Redesigning a minibinder against an EthD family reductase

A leucine on one helix of the target, an EthD family reductase from Actinomycetota, is touched by five side chains of the starting design, a minibinder of 63 residues. Every structure and binding outcome here comes from a predictive model, and none has been measured.

Target sequence: MIKTVTLLARRPDLTSEQFHDHWKNVHAPLVLAMSRVRRYVQCRPLVVPGREAPCDGVAEVWYDSVEDFLATADSPEYERLLDDEKNFMGAKTQDSVFVIVEEDEILAG

Starting binder: QSWAEMTLEEKIRAFFLEKYRQELAFYQGLLAQYEADENGDQETIEMLKNLIRKAKARIKALQ

That leucine is the target's Leu70. The binder's two helices meet around it, and the first also runs along the target's loop from Gly90 to Ser96. Each design makes replacements in the incumbent, the best binder so far, and is compared with it.

What does Thr7→Ser do? The binder's Thr7 sits in the loop before helix 1, with no steady target contact.

Result: The replacement is predicted to stabilize the complex, and this design becomes the incumbent. Ser7 makes no steady contact either, while Phe15 takes over from Gln22 in touching the target's Ser96. Any benefit is probably indirect.

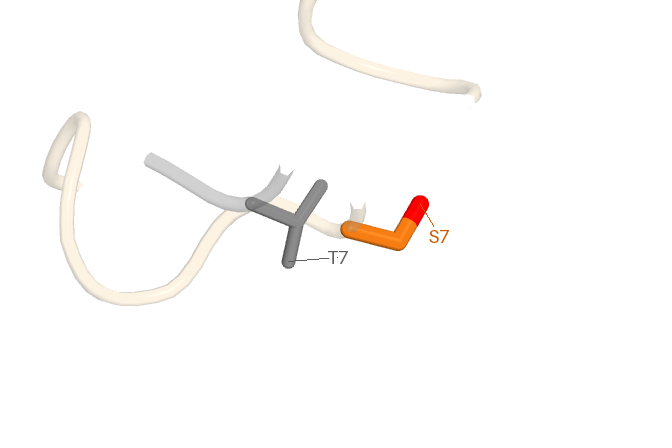
Thr7→Ser, with no target residue near enough to draw; close-ups show old side chains in gray, new ones in orange and target residues in blue. Only one of the repeated predictions is pictured each time, with dashes for its possible hydrogen bonds; the text follows the consensus of the predictions, so the two can differ.

How does Leu51→Asn fare? Leu51, in helix 2, rests against the target's Leu70, Ala73 and Asp74.

Result: Affinity is expected to fall sharply. The binder adopts another pose, with Asn51 hydrogen-bonded to the backbone of the target's Lys92. A polar amide probably cannot stand in for leucine on a largely nonpolar patch.

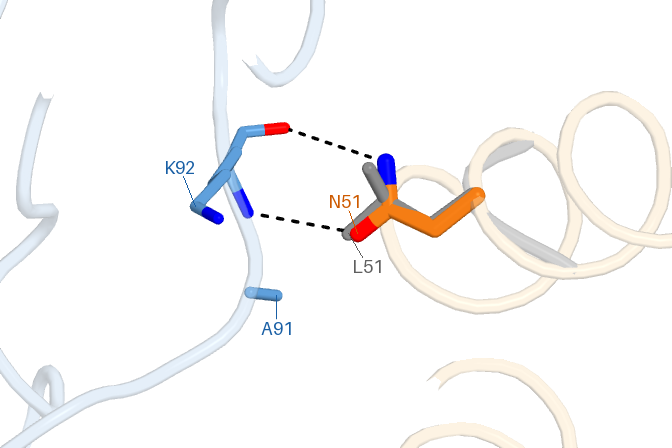
Leu51→Asn beside the target's Ala91 and Lys92, with the old binder laid onto the new pose.

What about Asn50→Lys? Asn50, also in helix 2, only grazes the target's Asp74.

Result: This design is far less likely to bind, by the model, which cannot place it confidently. Lysine near aspartate sounds favorable, and the contacts do not explain the loss.

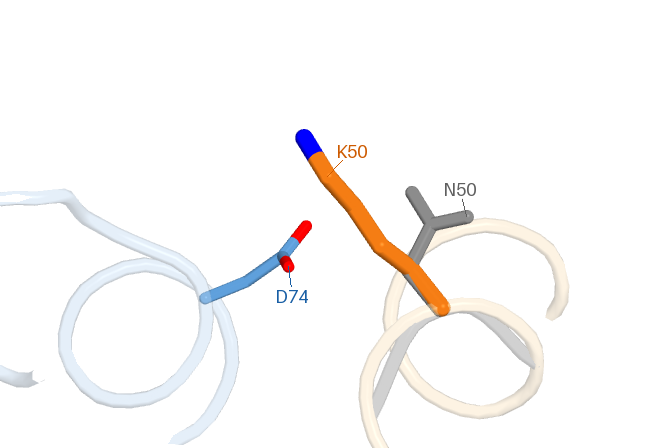
Asn50→Lys near the target's Asp74, with the variant laid onto the earlier pose.

What follows from Tyr34→Leu + Leu51→Thr? Tyr34, in helix 1, hydrogen-bonds to the target's Glu67, and Leu51 covers the patch around Leu70.

Result: The pair is predicted to destabilize the complex severely, and no reliable pose emerges. Leucine lacks tyrosine's hydroxyl, and threonine offers less nonpolar surface than leucine; either could be responsible.

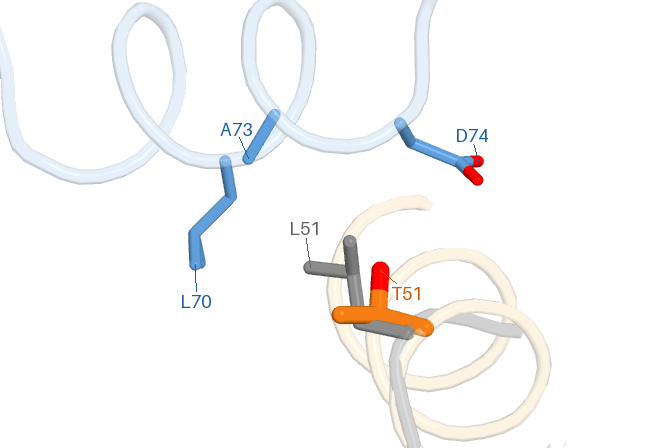
Leu51→Thr by the target's Leu70, Ala73 and Asp74, with the variant laid onto the earlier pose.

Where does Ile12→Met + Leu30→Tyr + Arg58→Glu lead? In helix 1, Ile12 touches the target's Arg11 and Leu30 its Leu70; in helix 2, Arg58 now lies against its Leu82.

Result: The model expects greatly reduced affinity and finds no trustworthy pose. Tyrosine may crowd Leu70, and glutamate may be repelled by the target's Glu79, but the effects cannot be separated.

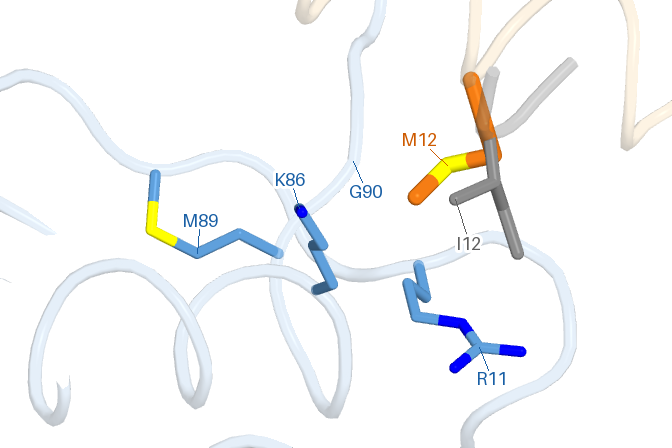
Ile12→Met among the target's Arg11, Lys86, Met89 and Gly90.

What happens with Phe15→Leu + Glu18→Gln, both in helix 1? Phe15 spans the target's Met89, Gly90, Ala91 and Ser96, while Glu18 brushes Asp95.

Result: Together they are predicted to diminish binding. Gln18 settles against Asp95, but Leu15 retains only Gly90 and Ala91, and the binder's Phe16 loses Met89. Leucine may cover too little of this loop.

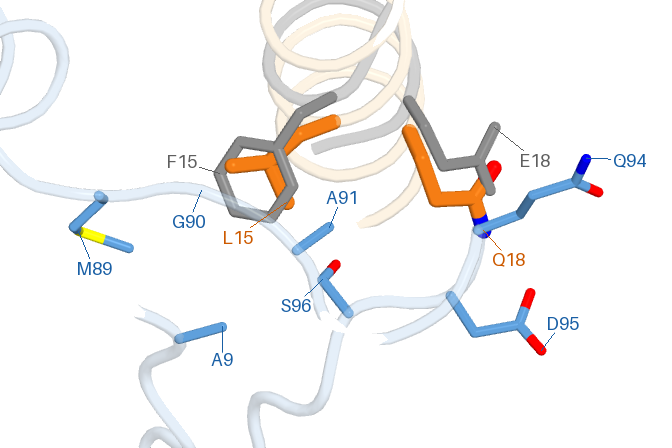
Phe15→Leu + Glu18→Gln along the target's Met89, Gly90, Ala91, Asp95 and Ser96.

How does the complex respond to Gln22→Arg + Phe26→Ser? In helix 1, Gln22 just reaches the target's Ser96, and Phe26 leans on Ile100 in a target strand.

Result: It is predicted to be strongly destabilized. In a different pose, Arg22 forms a salt bridge with the target's Glu79 and touches Leu82, while Ser26 holds nothing steadily. The new charge pair apparently cannot make up for the lost aromatic packing.

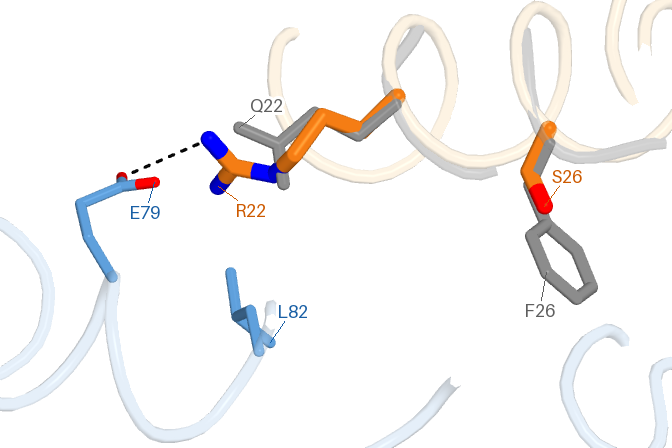
Gln22→Arg + Phe26→Ser with the target's Glu79 and Leu82, the old binder laid onto the new pose.

What comes of Phe15→Ile + Leu30→Ile + Arg58→Lys? The old residues contact the target's loop around Ala91, its Leu70 and its Leu82, respectively.

Result: By the model, binding becomes much less likely. Ile15 touches the target's Pro12, Gly90 and Ala91, Lys58 pairs with Glu79, and Ile30 has no steady partner. The binder's Trp3 and Phe16 lose Ala91 and Met89, respectively. Thinner packing at both ends of helix 1 is a plausible cause.

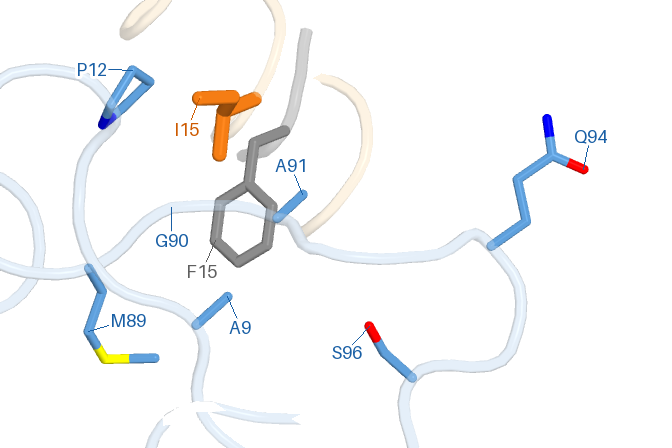
Phe15→Ile near the target's Pro12, Met89, Gly90, Ala91 and Ser96.

What is the effect of Gln1→Met + Gln22→Asn + Glu23→Gln? The terminal Gln1 and helix 1's Glu23 have no steady partners, and Gln22 skims the target's Ser96.

Result: The trio is expected to enhance affinity, and all three join the incumbent. Met1 and Asn22 make no lasting contact, and Gln23 lightly touches the target's Tyr78 and Leu82. Removing a negative charge near an acidic surface may help, though no replacement is tested alone.

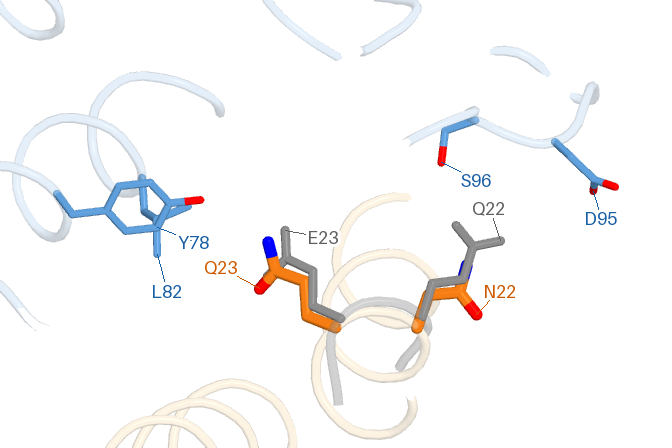
Gln22→Asn + Glu23→Gln with the target's Tyr78, Leu82, Asp95 and Ser96.

How does Ile12→Asp + Phe16→Arg play out? In helix 1, Ile12 meets the target's Arg11, and Phe16 its Glu85 and Lys86.

Result: The pair is predicted to boost binding, giving a new incumbent. Asp12 has no steady contact, and Arg16 lies along Lys86. Elsewhere, Lys19 gains the target's Ser96 and Lys54 hydrogen-bonds to the Asp74 backbone, while Leu8 loses Asp13 and Phe15 loses Met89. Polar side chains may suit this charged rim better than nonpolar ones.

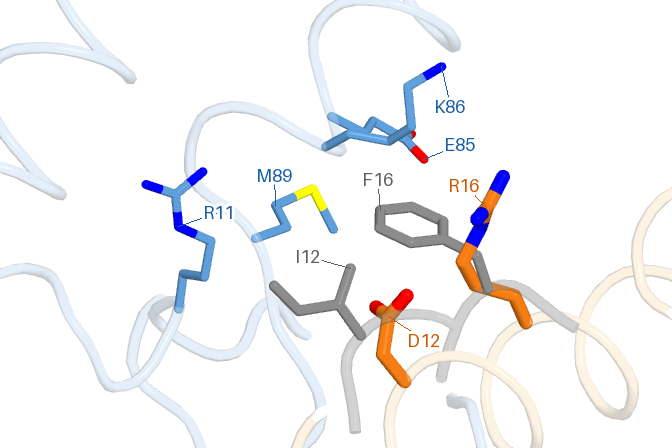
Ile12→Asp + Phe16→Arg beside the target's Arg11, Glu85, Lys86 and Met89.

What does Thr44→Val + Asn50→Lys + Arg53→Ala bring to helix 2? Thr44 grazes the target's Glu67 and Leu70, Asn50 grazes Asp74, and Arg53 has no steady partner.

Result: Predicted binding is diminished. Val44 rests on Glu67, Lys50 forms a salt bridge with Asp74, and Ala53 stays clear. The binder's Glu43 also comes close to the target's Glu67, a repulsion that may offset the added contacts.

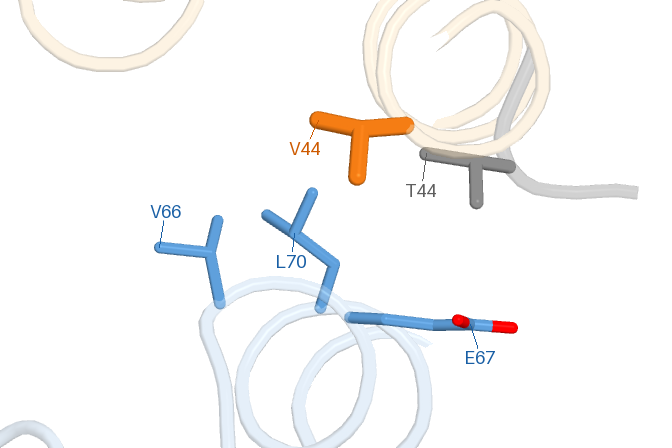
Thr44→Val facing the target's Val66, Glu67 and Leu70.

What does Arg58→Lys do alone? In this incumbent, Arg58 forms a salt bridge with the target's Glu79.

Result: A large drop in affinity is expected. Lys58 keeps the bridge, but the pose shifts: Phe15 gains the target's Glu85 and Lys86 and Phe26 gains Phe98, while Trp3 loses Thr93 and Gln94 and Leu8 loses Pro12. Arginine's reach and broad charged tip may set the binder's position in a way charge alone cannot.

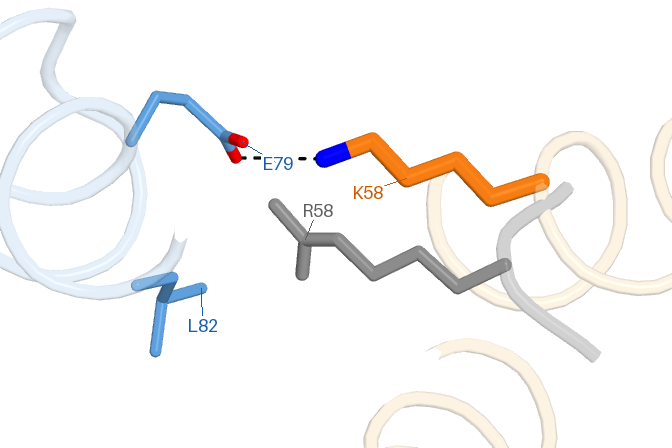
Arg58→Lys next to the target's Glu79 and Leu82.

How do the neighbors Asn50→Lys + Leu51→Asn behave together? Asn50 still brushes the target's Asp74, and Leu51 contacts Leu70, Ala73 and Asp74.

Result: They are predicted to destabilize the complex greatly. Lys50 touches Asp74 without a salt bridge, and Asn51 touches Ala73 and hydrogen-bonds to the Leu70 backbone. The binder's Leu30 loses Leu70, suggesting a loosened nonpolar cluster.

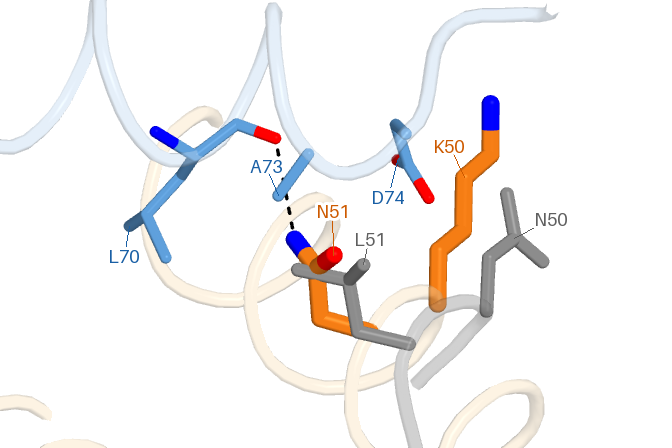
Asn50→Lys + Leu51→Asn against the target's Leu70, Ala73 and Asp74.

And Leu51→Asn by itself, in the present incumbent? Leu51 has the same three partners.

Result: The design is less likely to bind, by the model. Asn51 touches the target's Ala73 and Asp74 and hydrogen-bonds to the Leu70 backbone, yet Leu30 again loses Leu70. That bond seems a poor trade for nonpolar packing. The loss is milder than with Lys50 added, so the lysine appears to carry its own cost.

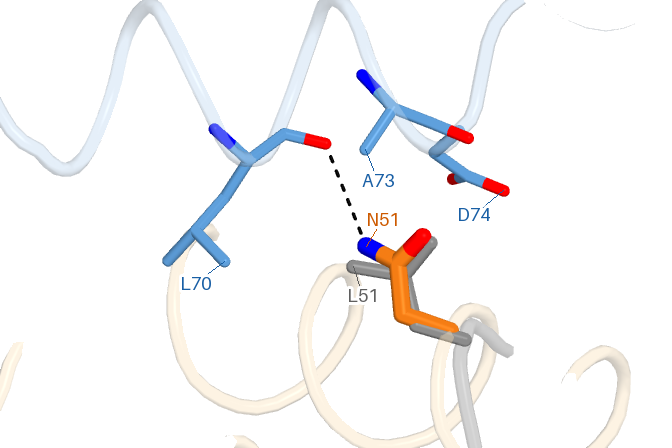
Leu51→Asn with the target's Leu70, Ala73 and Asp74.

What results from Glu18→Asp + Leu51→Ile + Lys54→Glu? Glu18 now hydrogen-bonds to the side chain and backbone of the target's Ser96, close to the like-charged Asp95. Leu51 sits on its usual patch, and Lys54, in helix 2, bridges Asp74 and Glu79.

Result: The combination is expected to reduce affinity. Asp18 and Ile51 preserve their predecessors' contacts, Tyr27 gains the target's Phe69, and Asn50 settles on Asp74. Glu54, however, trades both salt bridges for repulsion from Glu79, making it the likeliest cause.

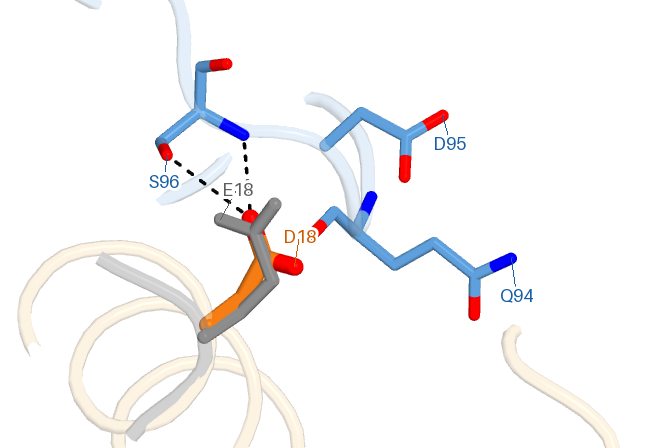
Glu18→Asp beside the target's Gln94, Asp95 and Ser96.

How does Glu18→Met + Tyr27→Phe turn out? Glu18 holds the target's Ser96, and Tyr27, in helix 1, lies on Leu70.

Result: The model predicts a less stable complex. Phe27 stays on Leu70, while Met18 merely brushes the target's Gln94. Losing the Ser96 hydrogen bonds may outweigh relief from Asp95, though tyrosine's missing hydroxyl could also matter.

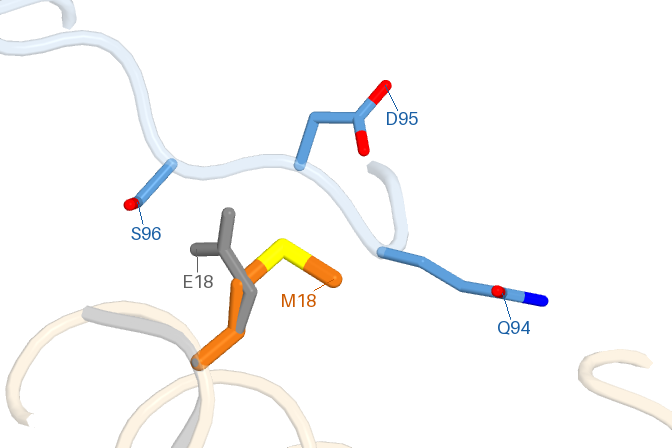
Glu18→Met near the target's Gln94, Asp95 and Ser96.

What about Leu51→His + Lys54→His? Leu51 covers the target's Leu70, Ala73 and Asp74, and Lys54 pairs with Asp74 and Glu79.

Result: Binding is predicted to diminish steeply, with no pose the model trusts. Histidine is more polar than leucine and, unlike lysine, mostly uncharged, so both packing and salt bridges probably suffer.

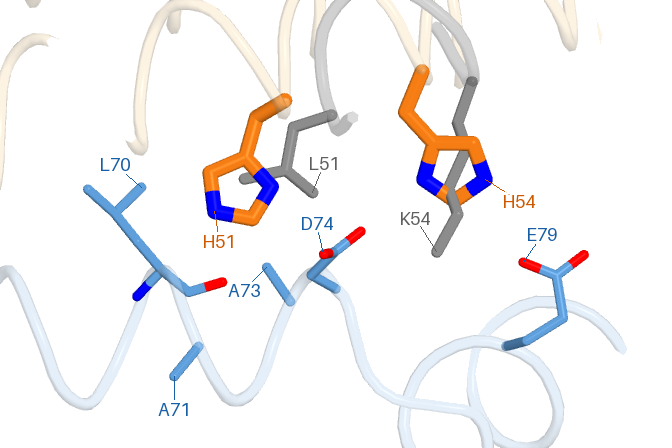
Leu51→His + Lys54→His facing the target's Leu70, Ala71, Ala73, Asp74 and Glu79.

The best design overall carries Gln1→Met + Thr7→Ser + Ile12→Asp + Phe16→Arg + Gln22→Asn + Glu23→Gln. The model is confident of its interface and rates it far more likely to bind than the start.

Final binder: MSWAEMSLEEKDRAFRLEKYRNQLAFYQGLLAQYEADENGDQETIEMLKNLIRKAKARIKALQ

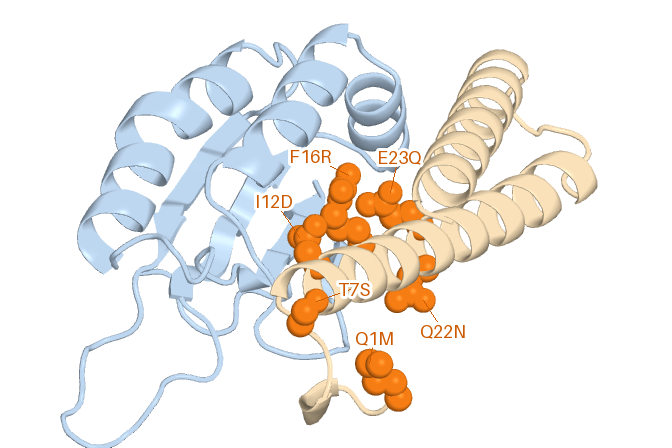
The final complex, target in pale blue and binder in pale orange, with side chains that differ from the start as orange spheres.

The predictions favor a nonpolar cluster on the target's Leu70, supplied by the binder's Tyr27, Leu30, Leu48 and Leu51, with Met47 on Ala71 and Tyr34 hydrogen-bonded to Glu67. They also favor aromatic rings, with Phe26 on the target's Ile100 and Trp3 and Phe15 on the loop around Ala91. The target's acids call for positive partners: Lys19 for Glu85, Lys54 for Asp74 and Glu79, and specifically arginine at 58 for Glu79. Binder position 18 suits a hydrogen-bond acceptor for the target's Ser96. Several of these preferences rest on combined replacements or on contacts alone.

The predicted gains come from the margins, including charged residues at binder positions 12 and 16 and neutral amides at 22 and 23. The predictions argue against polar residues at 51, lysine at 50 or 58, acids facing the target's Glu79, and smaller side chains at 15 and 26.